# Fitting a minibinder to a bacterial DUF86 protein

An arginine on one of the target's helices has plenty of company in this design: a binder tryptophan and tyrosine lie against it, and a glutamate pairs with its charge. The target is a bacterial DUF86 domain-containing protein, and the binder is an 86-residue miniprotein.

Target sequence: MLRDAESLIDIYDSAQLILSYCEDLDRDALRDNVEKQDAILRRIIIIGEATKRLSPAFRTKNNQIPWREIAGMRDMVVHEYDNVNLQEVWKVVTEDLPQLLRNIEPLLPSKPD

Starting binder: SLWNPSPEFKETARELAAYLKENLTEEQQERLAAGEDPPEDMEALKRALAAMPPDKLERVKEVAGYDKGMVGYMISYALWEIVYGQ

Folding the sequences together gives this model.
Amino acid sequence: MLRDAESLIDIYDSAQLILSYCEDLDRDALRDNVEKQDAILRRIIIIGEATKRLSPAFRTKNNQIPWREIAGMRDMVVHEYDNVNLQEVWKVVTEDLPQLLRNIEPLLPSKPD
Amino acid sequence: SLWNPSPEFKETARELAAYLKENLTEEQQERLAAGEDPPEDMEALKRALAAMPPDKLERVKEVAGYDKGMVGYMISYALWEIVYGQ
């Protein structure tokens, strides 16, 4: 479905941007870099919004991806921005985001390079 | 991590979902799960949470580590469970 394909591209692109923002960081450097914090949190919000736009059927078919958790994190960031635990953000970026990219990549619309 | 929550978190979130399902309208559940967050629906959510049996509300807070962000995360997770869970 075209709508799902656009949302998947948004998820993929934003996830790759987060990894690029963190390429030369460690957890302590992230704590001290408000610009990077805001950029990462903005992309987490975009990923969560795109997740919510996916059709329910698409999410059910691809339930190896933690859609509920991704959407819930977006809501936490939006509603509790000043209370976001950066250690938890760091864990998602380093431990879960690469797996999200691996799982999303085969689902992207077919497009020659 | 937040994208791999504990079994205890998931169990507590399902109990919260059952409570919210009975204390919000279906339309409120759908709008809140979608992230639309109209002020009336947000207020209804706050009233429903304030009316929870105190021991259940305390369990939510305890499992969330008394962290406001984690409480909010569990609420969102629960709303998704209502609307999209099986």

That arginine is the target's Arg68. The binder's fifth helix runs past it, presenting Tyr73, Ser76, Tyr77, Trp80 and Glu81, while the binder's N-terminal loop lies across the target's Ile70, Met73 and Val92. All structures and outcomes here are computed predictions, untested by experiment. Each variant is built on the running best, initially the starting design, and compared with it.

## E81V

The binder's Glu81 forms a salt bridge with the target's Arg68. With valine in its place, the design is predicted to bind about as well as before. Val81 only grazes the arginine, and the binder's Arg14 now sits near that like charge. The salt bridge seems dispensable, perhaps because water competes for such charges. The running best stays.

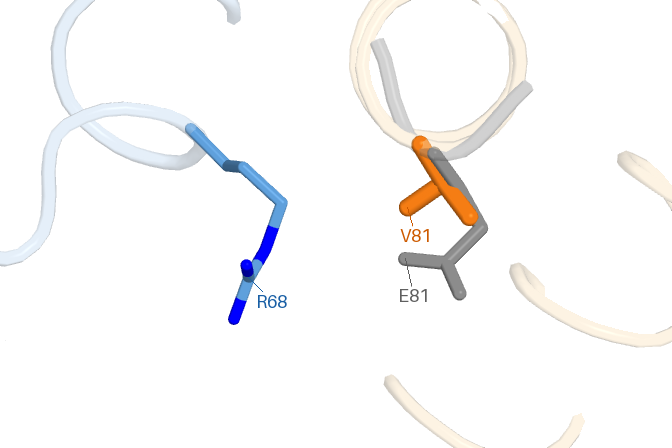
E81V beside the target's Arg68, with the old side chain in gray, the new one in orange and target residues in blue. The close-ups each come from a single predicted structure, whose polar contacts are dashed; the text follows the consensus of the predictions, so the two can differ.

## K68R + Q86N

The binder's Lys68 brushes the target's Glu80 and Asn83, and its Gln86 makes only faint contact with the target's Arg68. Changing both leaves predicted binding much the same. The new arginine forms a salt bridge with the target's Glu80, and Asn86 hydrogen-bonds to the target's Arg68, but these added polar contacts do not earn the pair a place.

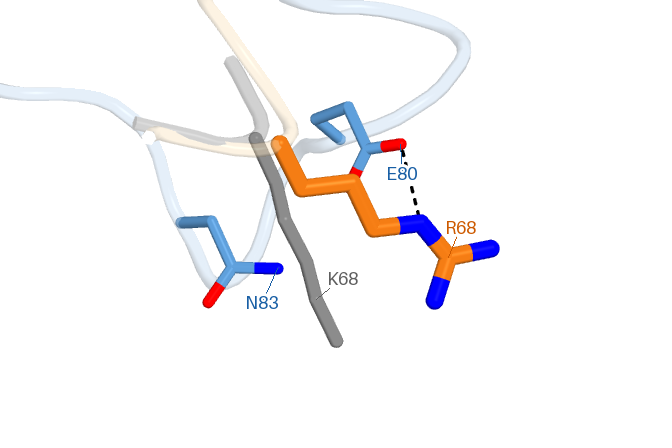
K68R with the target's Glu80 and Asn83.

## Y73K

The binder's Tyr73 rests against the target's Glu69, Gly72, Met73 and Met76. The lysine variant is predicted to bind worse and is dropped. It has no reliable modelled placement, so its contacts cannot be read. A glycine flanked by methionines offers a shallow, greasy surface, which probably suits a flat ring better than a flexible, charged chain.

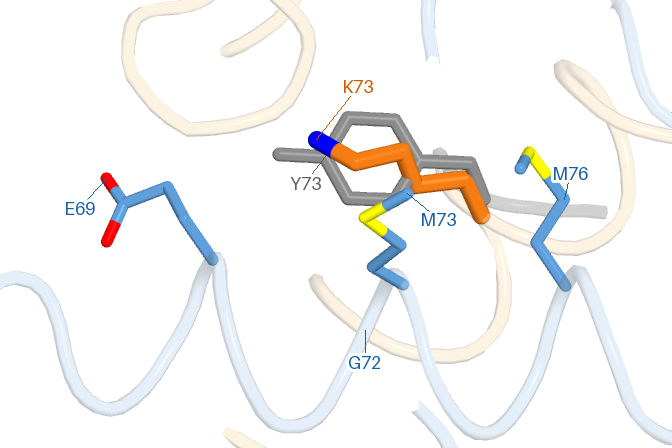
Y73K with the target's Glu69, Gly72, Met73 and Met76.

## A33Q

Ala33, in the binder's second helix, shares a backbone hydrogen bond with the target's Lys52. Glutamine here makes no real difference to predicted binding. The bond persists, as one might expect of a main-chain contact, and elsewhere the binder's Tyr84 settles against the target's Pro56. Alanine stays.

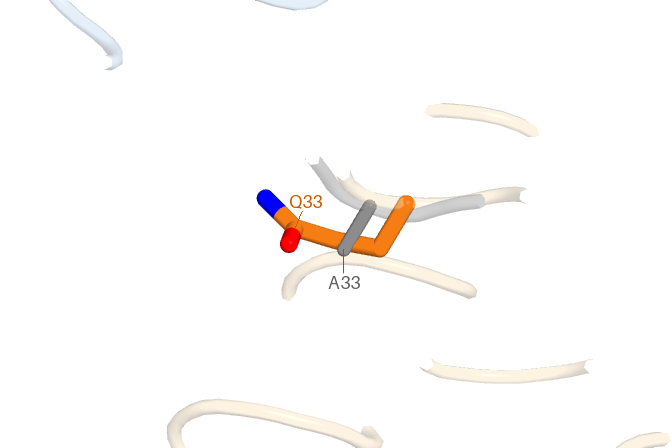
A33Q, with no target residue close enough to be drawn.

## Y84E

In the running best, the binder's Tyr84 just reaches the target's Arg59. A glutamate version is predicted to bind about equally well. Glu84 makes a salt bridge with Arg59, and the binder's Lys68 moves against the target's Asn83. The new charge pair may only repay the cost of shedding water, and the mutation is not kept.

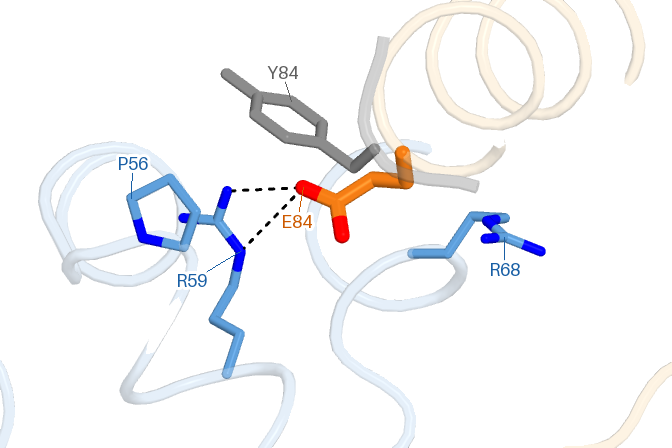
Y84E with the target's Pro56, Arg59 and Arg68.

## Y73E + Y77R

The binder's Tyr73 covers the patch around the target's Gly72, while its Tyr77 lies against the target's Arg68 and Glu69 and hydrogen-bonds to the latter. With both replaced, the design is predicted to bind far worse, and its position on the target becomes uncertain. Two rings are gone, and each new charge could meet a like one: Glu73 near the target's Glu69, Arg77 near the target's Arg68. The blame cannot be divided, and both tyrosines stay.

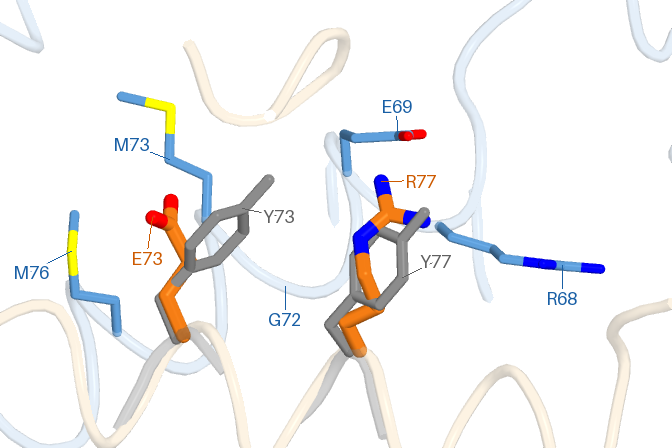
Y73E + Y77R laid onto the earlier design's pose, with the target's Arg68, Glu69, Gly72, Met73 and Met76.

## S1D

The binder's Ser1 hydrogen-bonds to the target's Asp96. Predicted binding holds steady when it becomes aspartate. Asp1 leans on the target's Lys91 but also approaches the negative charges of Glu95 and Asp96. These effects may cancel, or a flexible chain end may matter little. Serine remains.

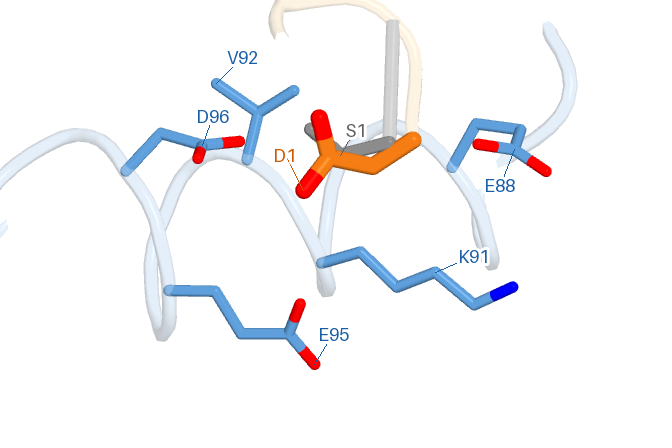
S1D with the target's Glu88, Lys91, Val92, Glu95 and Asp96.

## D37Y + E81L

The binder's Asp37 touches and hydrogen-bonds to the target's His79, and its Glu81 pairs with the target's Arg68. The double variant is predicted to bind on a par with the running best. Tyr37 and Leu81 keep the same partners through nonpolar contact, and the backbone of binder Gln86 picks up a hydrogen bond to Arg68. Neither original polar bond looks essential, and the running best is unchanged.

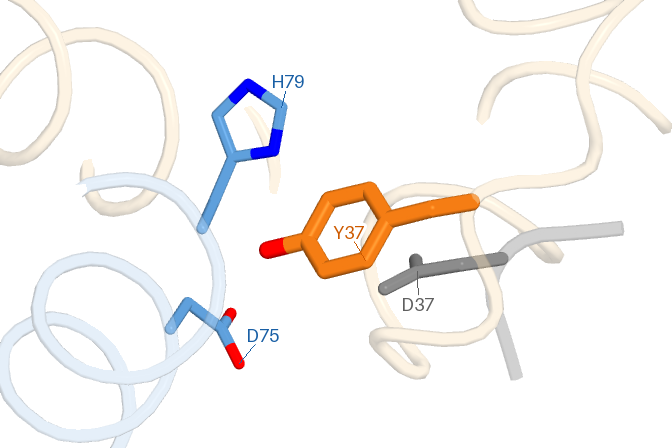
D37Y with the target's Asp75 and His79.

## Y73R

Arginine now replaces the binder's Tyr73, the ring against the target's Glu69, Gly72, Met73 and Met76. This variant is predicted to bind worse and is discarded. As with lysine, no dependable binding arrangement emerges. Arginine has a flat end and could in principle pair with Glu69, but that apparently cannot replace an aromatic ring on this patch.

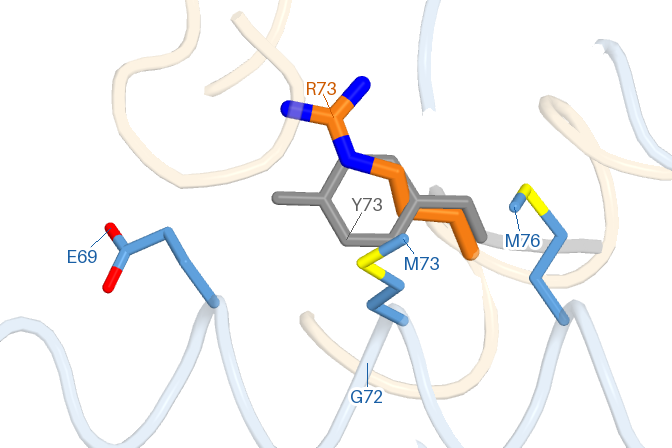
Y73R with the target's Glu69, Gly72, Met73 and Met76.

## D37Q

The binder's Asp37, hydrogen-bonded to the target's His79, becomes glutamine. The prediction for binding hardly moves. Gln37 keeps both the contact and the hydrogen bond, which suggests that the histidine does not need a charged partner. Aspartate is retained.

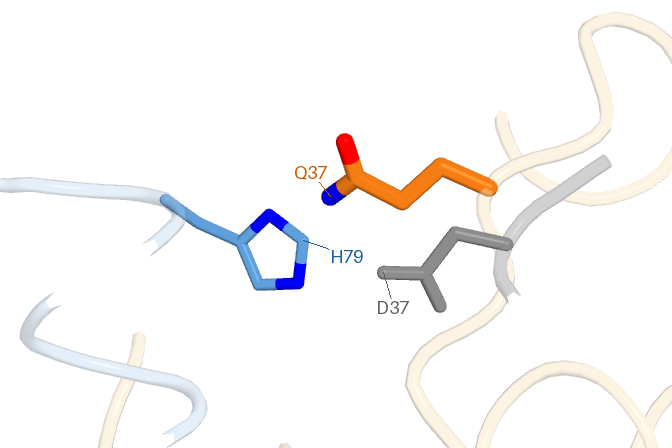
D37Q with the target's His79.

## K68Q

Glutamine removes the charge of the binder's Lys68, which skims the target's Glu80 and Asn83. The design is predicted to bind neither better nor worse. Gln68 is just as loosely engaged, so the lysine's charge probably contributes little. The running best stands.

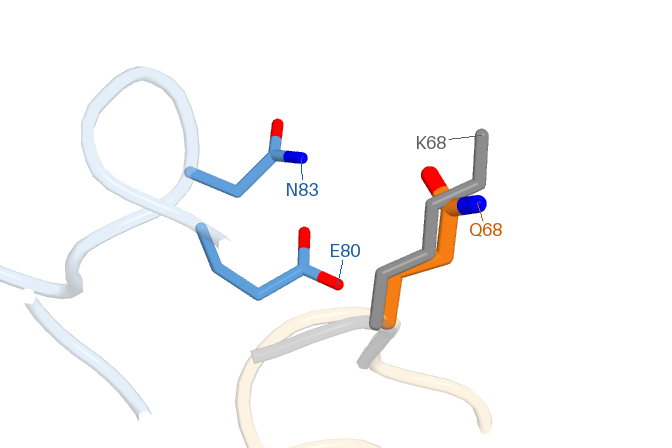
K68Q with the target's Glu80 and Asn83.

## P5Y + K68E

The binder's Pro5 sits against the target's Glu69, and its Lys68 is at the fringe of the target's Glu80 and Asn83. Together, these mutations are predicted to make binding far worse, and the binder can no longer be placed with confidence. Losing the rigid proline might unsettle the N-terminal loop, or the new glutamate might repel the target's Glu80. Neither is tested alone, so the cause stays open, and both are dropped.

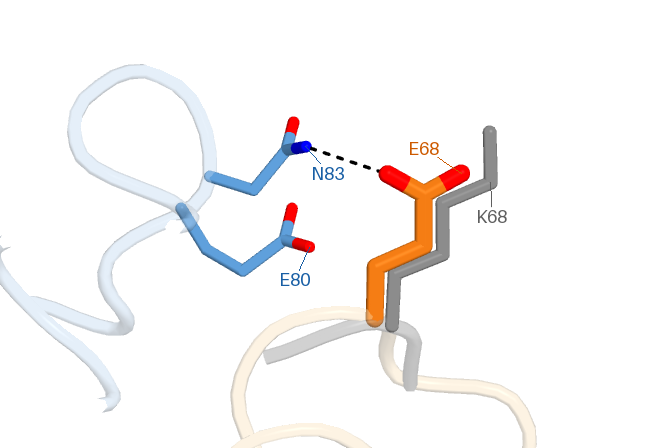
K68E with the target's Glu80 and Asn83.

## K68V

This time the binder's Lys68, in loose contact with the target's Glu80 and Asn83, becomes valine. Predicted binding is essentially unchanged. Val68 nestles against Asn83 but is not adopted. The position evidently accepts positive, neutral polar and small hydrophobic side chains, although that says little about a negative one.

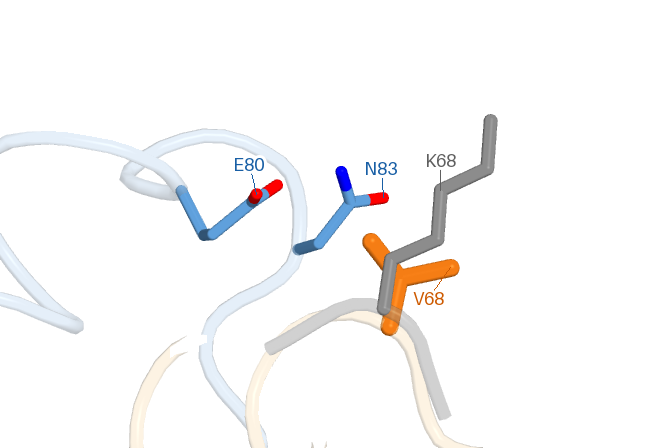
K68V with the target's Glu80 and Asn83.

## E43A

Glu43, in the binder's third helix, has no lasting contact with the target. Trimmed to alanine, it gives a design predicted to bind much like the running best. Ala43 finds no steady partner either, which fits a position outside the interface. Glutamate stays.

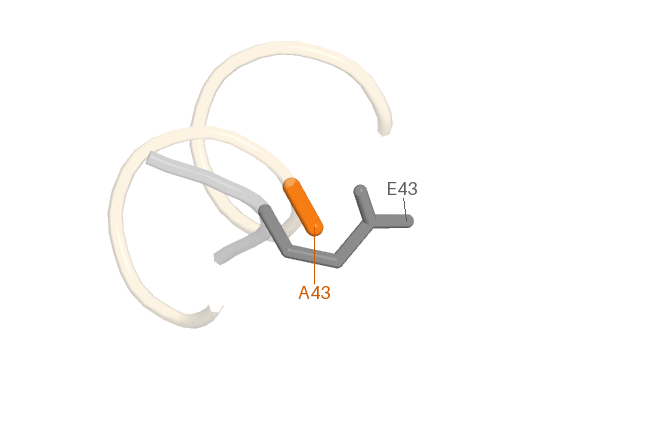
E43A, with no target residue near enough to be drawn.

## W80D

The binder's Trp80 spreads across the target's Lys52, Arg59, Arg68 and Ala71. With aspartate there, the design is predicted to bind far better, and it becomes the running best.

Asp80 forms salt bridges with both Arg59 and Arg68. Nearby, the binder's Tyr84 closes onto the target's Pro56 and Arg59, and the backbone of binder Gly85 hydrogen-bonds to Arg68. The tryptophan covered a lot of surface, but that surface is strongly positive. A compact acid probably complements it better and lets the end of the helix settle in. Unlike the glutamates at binder positions 81 and 84, this one carboxylate engages both arginines.

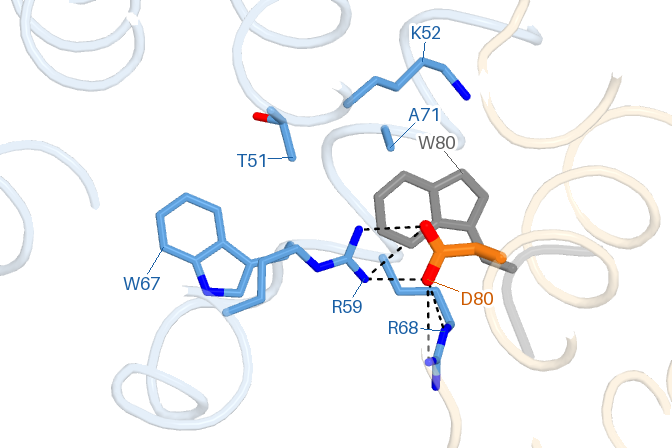
W80D with the target's Thr51, Lys52, Arg59, Trp67, Arg68 and Ala71.

## W3L

The binder's Trp3 lies among the target's Glu69, Ile70, Met73, Val92, Asp96, Leu97 and Leu100. Leucine is predicted to bind better here, and W3L joins W80D in the running best.

Leu3 keeps Glu69, Ile70, Met73 and Asp96 as neighbors and adds Pro66 and Gln99. The binder's Leu2 reaches the target's Val92, and both leucines make backbone hydrogen bonds to Asp96. Farther off, the backbone of binder Gly35 bonds to the target's Arg74. Some contacts lapse: binder Leu2 leaves Glu88, binder Tyr73 leaves Met73, and binder Asp37 loses its bond to His79. The smaller hydrophobic side chain may let the loop seat more comfortably.

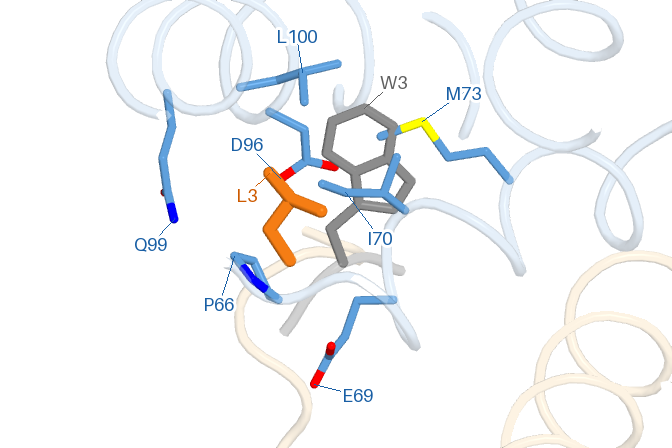
W3L with the target's Pro66, Glu69, Ile70, Met73, Asp96, Gln99 and Leu100.

## E81L

In the current running best, the binder's Glu81 rests on the target's Arg68 without a salt bridge. Swapping in leucine has no appreciable effect on predicted binding. Leu81 lies against the same arginine. With binder Asp80 supplying the charge pair, position 81 seems to offer only modest surface contact, and glutamate is kept.

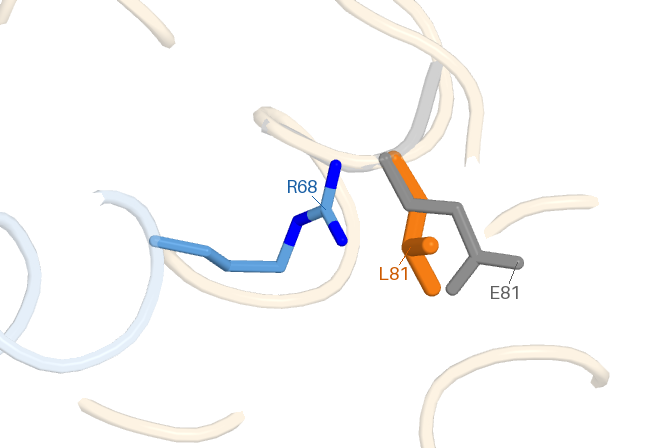
E81L with the target's Arg68.

## G72W + Y73F

The binder's Gly72 hardly reaches the target's Asp75, and its Tyr73 now contacts the target's Glu69, Gly72 and Met76. The combination is predicted to bind better and is carried forward.

Trp72 extends to the target's His79, while Phe73 lies on the target's Glu69, Gly72 and Met73. In the binder's N-terminal loop, the backbone bonds to the target's Asp96 disappear, as does the contact between Leu3 and the target's Gln99. The gain could come from the new ring against the histidine, from a more hydrophobic ring at position 73, or from both. The tyrosine's hydroxyl, at least, appears unnecessary.

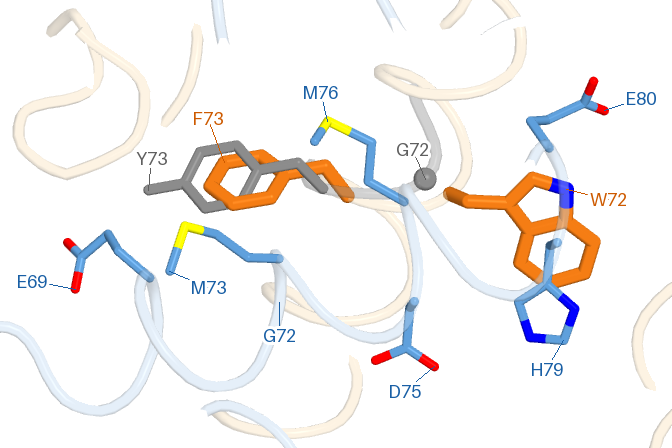
G72W + Y73F with the target's Glu69, Gly72, Met73, Asp75, Met76, His79 and Glu80.

## Y77K + D80M

The binder's Tyr77 lies on the target's Arg68 and Glu69, and its Asp80 bridges the target's Arg59 and Arg68. This variant is predicted to bind far worse and is set aside. Lys77 gains a salt bridge with Glu69 but leaves Arg68, while Met80 touches Arg68 and Ala71 with no charge to offer. Losing the acid is a likely cause, given the effect of W80D, but the missing ring and added positive charge may contribute too.

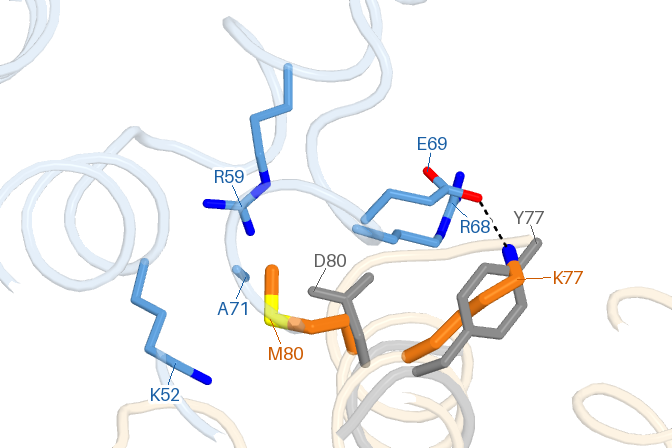
Y77K + D80M with the target's Lys52, Arg59, Arg68, Glu69 and Ala71.

## What this target wants from a binder

The best design overall carries W3L + G72W + Y73F + W80D. It is predicted to bind far better than the starting design, with a confidently modelled interface.

Final binder: SLLNPSPEFKETARELAAYLKENLTEEQQERLAAGEDPPEDMEALKRALAAMPPDKLERVKEVAGYDKGMVWFMISYALDEIVYGQ

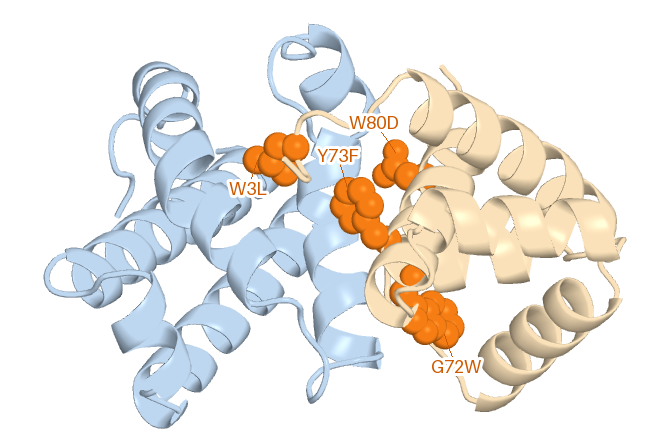
The final complex, with the target in pale blue, the binder in pale orange and the side chains that differ from the start as orange spheres.

Above all, the predictions favor a small acid at binder position 80, where it can reach the target's Arg59 and Arg68 together. They also favor an aromatic ring at binder position 73, over the target's Gly72 and Met73. Phenylalanine there does well alongside a tryptophan at binder position 72 that meets the target's His79. At binder position 3, leucine is preferred to tryptophan against the target's Ile70 and Met73.

The binder's Tyr77 and Pro5 are worth keeping as a precaution, since each is replaced only in double variants predicted to bind far worse. Binder positions 1, 33, 37, 43, 68, 81 and 84 tolerate the single mutations tried, and new salt bridges from positions 68 and 84 bring no predicted gain.

The predictions argue against lysine or arginine at binder position 73, a bulky tryptophan at 80, and the pairs Y73E + Y77R, P5Y + K68E and Y77K + D80M. They favor nonpolar side chains over the target's methionines and a negative charge between its two arginines.